# Substitutions in a nanobody against a bacterial DUF4325 domain-containing protein

Target sequence: MRIELKKFGNNLSSRPAGKEAYLSARAYILPKDKNEKVEIDFTGVDVLTPSWADEFLTPIKKEFGDNLVLLPSNNVTIKSTLEFLEEIK

Starting nanobody, numbered sequentially along the chain: EVQLVESGGGLVQPGRSLTLSCAASGSISSLNSMGWYRQAPGKQRELVAAIMIDYAAYADSVKGRFTISRDNAKNSIYLQMNSLRPEDTALYYCARRDYGVYSLRYWGQGTQVTVSS

Predicted complex (target, then binder):
Amino acid sequence: MRIELKKFGNNLSSRPAGKEAYLSARAYILPKDKNEKVEIDFTGVDVLTPSWADEFLTPIKKEFGDNLVLLPSNNVTIKSTLEFLEEIK
Amino acid sequence: EVQLVESGGGLVQPGRSLTLSCAASGSISSLNSMGWYRQAPGKQRELVAAIMIDYAAYADSVKGRFTISRDNAKNSIYLQMNSLRPEDTALYYCARRDYGVYSLRYWGQGTQVTVSS
Repeated sequence: MRIELKKFGNNLSSRPAGKEAYLSARAYILPKDKNEKVEIDFTGVDVLTPSWADEFLTPIKKEFGDNLVLLPSNNVTIKSTLEFLEEIK
Repeated sequence: EVQLVESGGGLVQPGRSLTLSCAASGSISSLNSMGWYRQAPGKQRELVAAIMIDYAAYADSVKGRFTISRDNAKNSIYLQMNSLRPEDTALYYCARRDYGVYSLRYWGQGTQVTVSS
């Protein structure tokens, strides 16, 4: 399963928007089998903030564990946000 | 080049409050992680609070009592410490983390907080 985050927009900011995106993905996109791999594709995303990412990625990581795969990105904002979230855990 | 200067430490009684300040001499970006760390005697330095862009995180031991904030106009971050306890006694450091190809971390010299009856 591959989720293209650009479908939620190219500026992924704010906690409410991140939560809405997660609830939509949980209802219509995420597999019911938690052993299925879920790949996150950051292509086309210009901004990813820690609040949006925490509301979207954190619950998916809790549900899917090591089956959540974050595809690589050269975008500095995305890399910084992901590194920050990993550092503070 | 960034220099970080902490202030606001002191000796206070349990249950009291302090506000720590950290002024940066260079420009800070919201893409930089800014934070407060502390080191008590005989212990390793630990994260207290960190802030990046629109998100603040806290160590479990300080949640609900401490608040980190940032004032970009003053190139400063703050730590509001409420309901202080003796176990909060430590040297408090301001830190900045630059992420990217050359991931660098900058430290202040520290400000002492002592909580004692």

Every structure and effect on binding described here comes from computation, not experiment.

## D54N/R97S

Binder Asp54 in CDR2 hydrogen-bonds to target Thr49 and Ser51, while Arg97 in CDR3 forms a salt bridge with target Glu87. Is D54N/R97S predicted to be neutral for binding?

No, it is strongly detrimental, and the starting design remains the current lead. The variant cannot be placed reliably on the target. Either lost charge could be responsible.

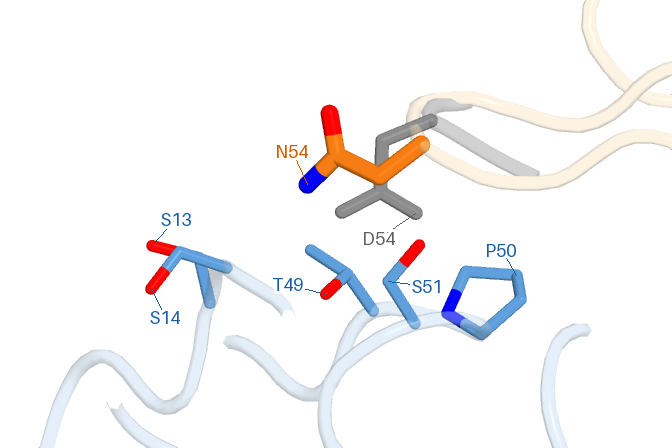
D54N overlaid on the earlier pose, with the old side chain gray, the new one orange and target residues, including Thr49 and Ser51, blue. Each close-up shows one of several predicted models, with close polar atoms joined by dashes; the text follows the consensus of the predictions, so the two can differ.

## I53L/Y99L

Binder Ile53 rests against target Thr49 and Pro50, and binder Tyr99 against target Ser80 and Glu83. Is I53L/Y99L expected to bind worse?

No, about equally, and it is not kept. Leu53 retains target Thr49, Leu99 only grazes target Ser80, and binder Asp54 loses hydrogen bonds. New contacts from binder Gly100 and Tyr102 may compensate.

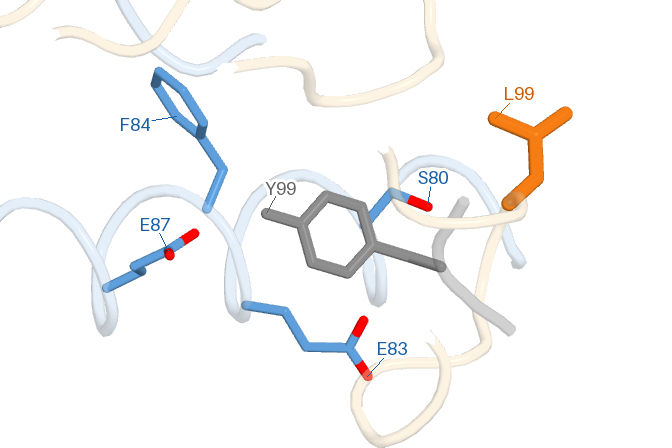
Y99L beside target Ser80, Glu83, Phe84 and Glu87.

## Y55P/Y99I

Tyr55 in CDR2 hydrogen-bonds to target Asp54 and touches target Arg15, Pro50, Phe84, Leu85 and Ile88. Binder Tyr99 lies on target Ser80 and Glu83. Does Y55P/Y99I improve or worsen predicted binding?

It worsens it greatly, leaving no dependable pose. Since leucine is tolerated at 99, proline is the likelier cause: it removes a broad aromatic contact and constrains the backbone.

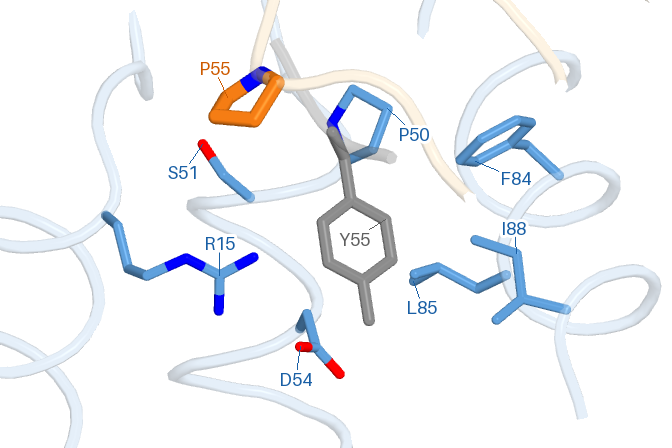
Y55P among target Pro50, Asp54, Phe84, Leu85 and Ile88.

## M52I/Y99H

Met52 in CDR2 reaches target Pro50, Ser80, Thr81 and Phe84, sharing Ser80 with binder Tyr99. What is the impact of M52I/Y99H on modelled binding strength?

It decreases sharply, and no convincing complex emerges. Branched isoleucine may fit poorly where flexible methionine lies, although His99 could contribute.

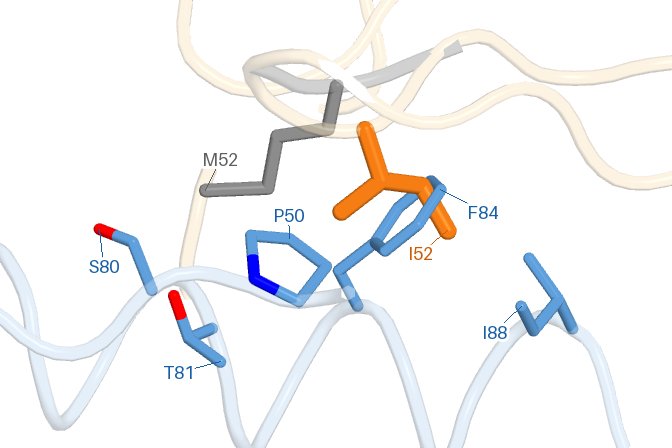
M52I overlaid on the earlier pose, near target Pro50, Ser80, Thr81 and Phe84.

## I53Y

Ile53 in CDR2 touches target Thr49 and Pro50, where a loop enters a helix. Is I53Y predicted to bind more strongly?

Yes, and it becomes the current lead. Tyr53 keeps both partners, and its ring may cover them better. Binder Tyr55 gains contact with target Ser51, although binder Asp54 gives up some hydrogen bonds.

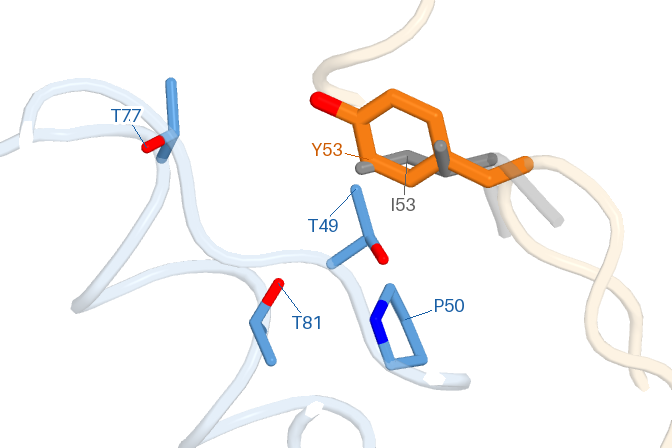
I53Y beside target Thr49, Pro50, Thr77 and Thr81.

## R97Y

Binder Arg97 now forms salt bridges with target Glu83 and Glu87. Is R97Y neutral as far as predicted binding goes?

No, it is highly detrimental and is dropped. The binding pose becomes uncertain, plausibly because a bulky, uncharged ring cannot replace a cation beside this acidic helix.

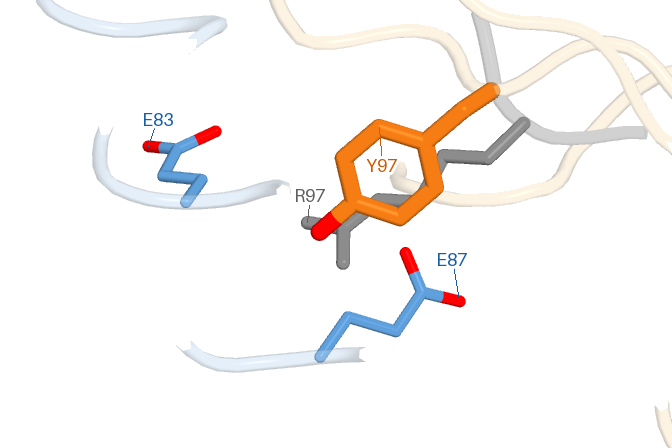
R97Y near target Glu83 and Glu87.

## M52S/S103K

Binder Met52 contacts target Pro50, Ser80 and Phe84, while Ser103 in CDR3 just brushes target Glu83. Is M52S/S103K expected to bind worse?

Yes, much worse. Ser52 reaches only target Phe84, Lys103 stays marginal, and binder Tyr99 loses contacts with target Glu83 and Glu87. Serine probably leaves methionine's space unfilled, though the substitutions are not separated.

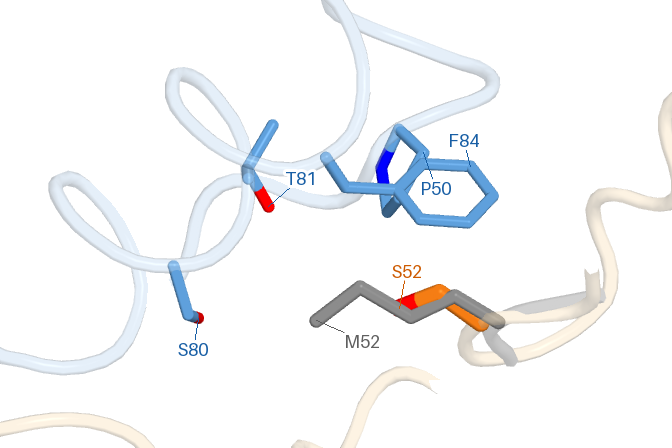
M52S beside target Pro50, Ser80, Thr81 and Phe84.

## Y99V

In the current lead, Tyr99 lies along target Ser80, Glu83 and Phe84 and hydrogen-bonds to target Glu87. Does Y99V improve or worsen computed binding?

Neither; it looks neutral, and tyrosine stays. Val99 meets target Val76 instead, a hydrophobic contact that may offset the losses.

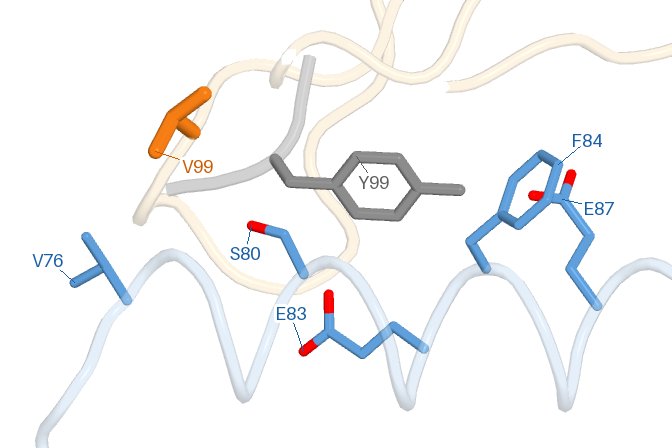
Y99V with target Val76, Ser80, Glu83, Phe84 and Glu87.

## L31F/R97K

Leu31 in CDR1 touches target Val76 and Thr77, and binder Arg97 pairs with target Glu83 and Glu87. What does L31F/R97K do to predicted binding strength?

It increases it, and both substitutions carry forward. Phe31 and Lys97 keep the same partners, with lysine preserving the positive charge, so the contacts do not explain the gain.

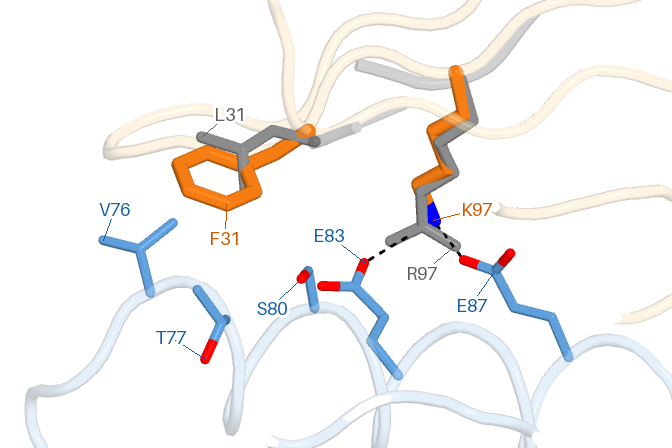
L31F/R97K near target Val76, Thr77, Glu83 and Glu87.

## I51T/Y102S

Ile51 in CDR2 scarcely reaches target Phe84, and Tyr102 in CDR3 has no lasting target contact. Is I51T/Y102S predicted to bind more strongly?

Yes, and it becomes the current lead. Neither new side chain engages further, so the effect is probably indirect, through loop shape. Binder Phe31 shifts from target Val76 to Thr49, and binder Tyr99 gains contact with target Phe84 and a backbone hydrogen bond to target Ser80. Binder Tyr53 and Tyr55 lose some packing.

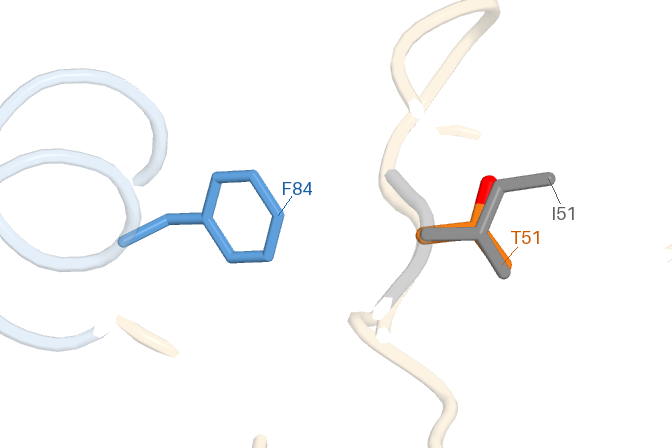
I51T near target Phe84.

## S33G

Ser33 in CDR1 sits against target Phe84. Is S33G a neutral change for modelled binding?

No, it is detrimental, so serine stays. Gly33 makes no stable contact, suggesting that even a small side chain usefully borders the target's ring. Glycine may also loosen the loop.

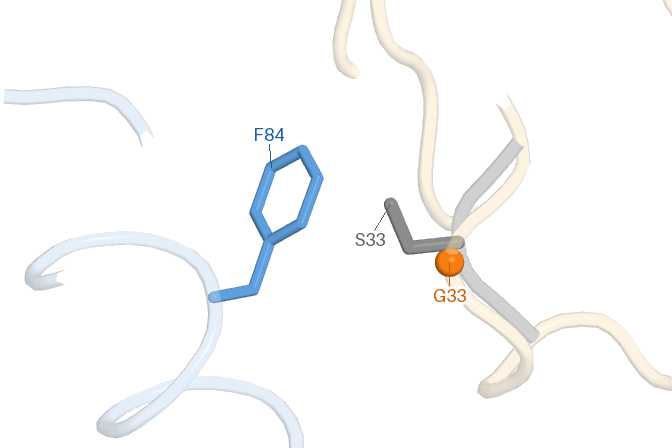
S33G beside target Phe84.

## Y99F

Binder Tyr99 spans target Ser80, Glu83, Phe84 and Glu87, hydrogen-bonding to the last through its hydroxyl. Is Y99F expected to bind worse?

Yes, worse. Phe99 moves to target Val76, and binder Gly100 loses its backbone hydrogen bond to target Glu83. The hydroxyl may hold the ring in place, although the tolerance of valine and leucine in earlier backgrounds suggests it is not always needed.

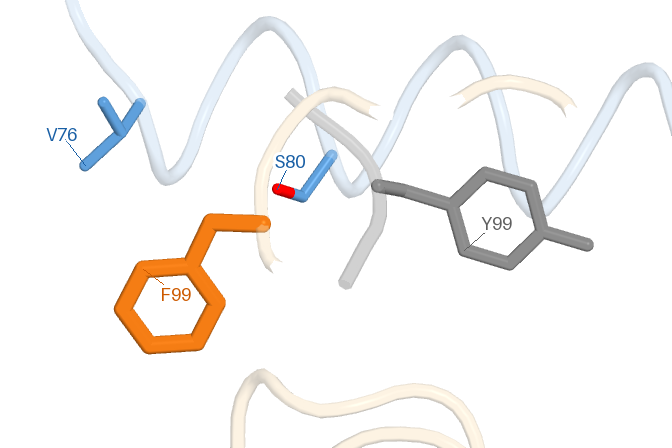
Y99F near target Val76 and Ser80, with the old binder overlaid on the new pose.

## M52V

Binder Met52 still lies among target Pro50, Ser80 and Phe84. Does M52V improve or worsen predicted binding?

It worsens it severely, with no trustworthy pose. This variant isolates position 52. Together with the isoleucine and serine variants, it suggests that the site needs length and flexibility as well as hydrophobicity.

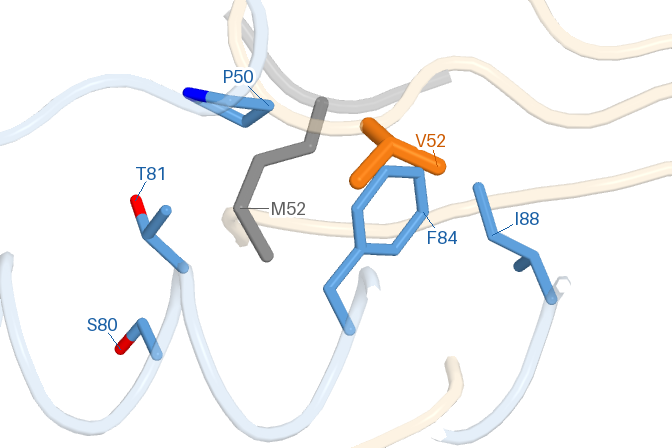
M52V overlaid on the earlier pose, near target Pro50, Ser80 and Phe84.

## S33G/V101E

Binder Ser33 contacts target Phe84, while Val101 in CDR3 only skims target Val76. How does S33G/V101E affect computed binding strength?

It decreases it. Gly33 hardly reaches target Phe84, Glu101 finds no steady partner, and binder Tyr99 loses its backbone bond to target Ser80. S33G alone is already unfavorable, so it may account for the decline.

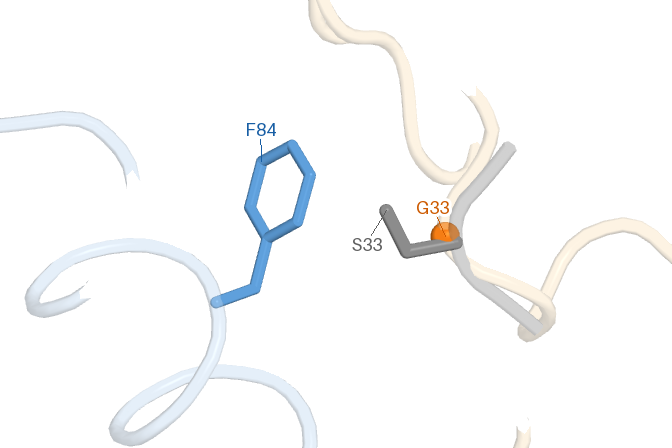
The S33G substitution of this pair, beside target Phe84.

## F31L

Binder Phe31 rests on target Thr49 and Thr77. Is the reversion F31L predicted to bind more strongly?

No, it appears comparable, and phenylalanine stays. Leu31 keeps target Thr77, while binder Tyr53 regains target Pro50. This hints that lysine matters more in L31F/R97K, though the background has since changed.

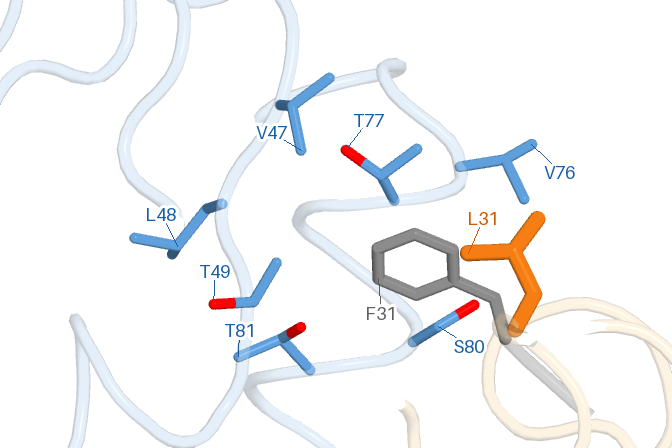
F31L among target Thr49, Val76, Thr77 and Ser80.

## G100E

Gly100 in CDR3 hydrogen-bonds through its backbone to target Glu83. Is G100E neutral for predicted binding?

No, it is beneficial and is kept. Glu100 lies against target Val76, and binder Phe31 gains target Ser80, while binder Tyr99 loses its backbone bond there. No new salt bridge appears, so added packing is a likelier explanation than charge.

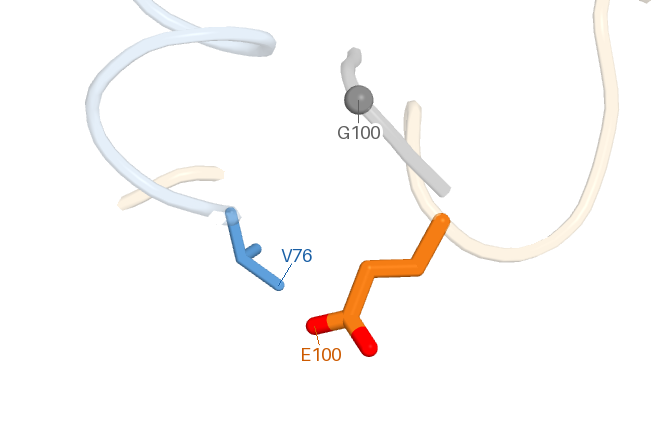
G100E beside target Val76, with the old binder overlaid on the new pose.

## K97N

Binder Lys97 forms a salt bridge with target Glu87. Is K97N expected to bind worse?

Yes, far worse, so lysine stays. Asn97 offers that glutamate only a hydrogen bond, and binder Phe31 and Tyr55 lose some packing. As in the serine and tyrosine variants, the missing positive charge is the likely cause.

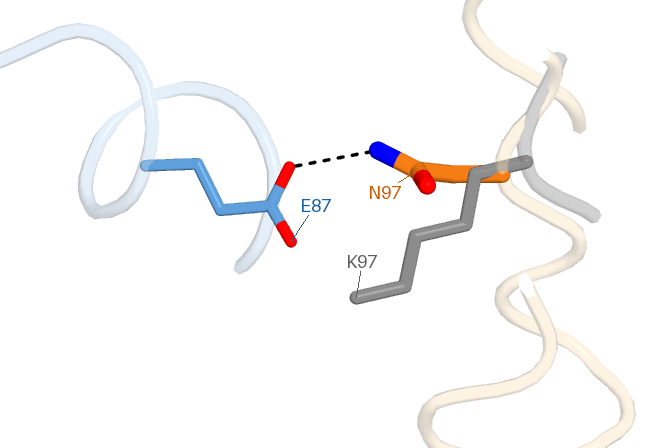
K97N beside target Glu87.

## What this target wants from a binder

The best design overall carries L31F/I51T/I53Y/R97K/G100E/Y102S. Its interface is modelled with confidence, and it is predicted to bind far better than the starting nanobody.

Final sequence: EVQLVESGGGLVQPGRSLTLSCAASGSISSFNSMGWYRQAPGKQRELVAATMYDYAAYADSVKGRFTISRDNAKNSIYLQMNSLRPEDTALYYCARKDYEVSSLRYWGQGTQVTVSS

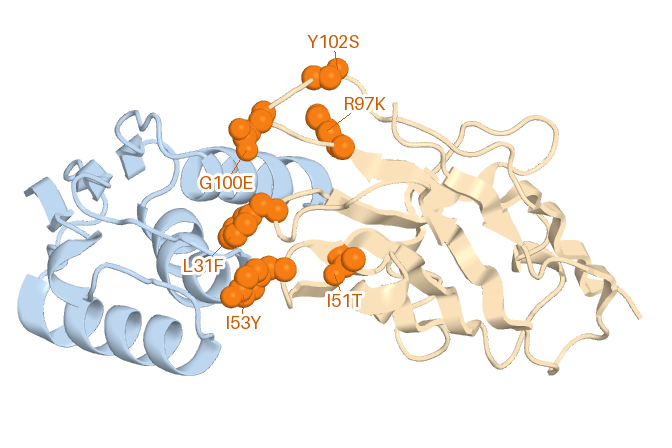
The final complex, with the target pale blue, the binder pale orange and side chains that differ from the start as orange spheres.

The predictions favor a binder that covers the target's hydrophobic patch at Pro50, Phe84, Leu85 and Ile88. Long, flexible Met52 and aromatic Tyr55 in CDR2 do this, supported by binder Ser33 against target Phe84 and binder Tyr53 against target Thr49. Binder Asp54 adds a hydrogen bond to target Ser51, although its contribution is never isolated.

Target Glu87 favors a positive charge at binder position 97, lysine or arginine, alongside binder Arg105 and the hydroxyl of binder Tyr99. At the edge, binder position 31 accepts leucine or phenylalanine, position 100 prefers glutamate to glycine, and Thr51 and Ser102 help as a pair.

In the binder, the predictions argue against short or β-branched residues at 52, uncharged residues at 97, glycine at 33, phenylalanine at 99 and probably proline at 55.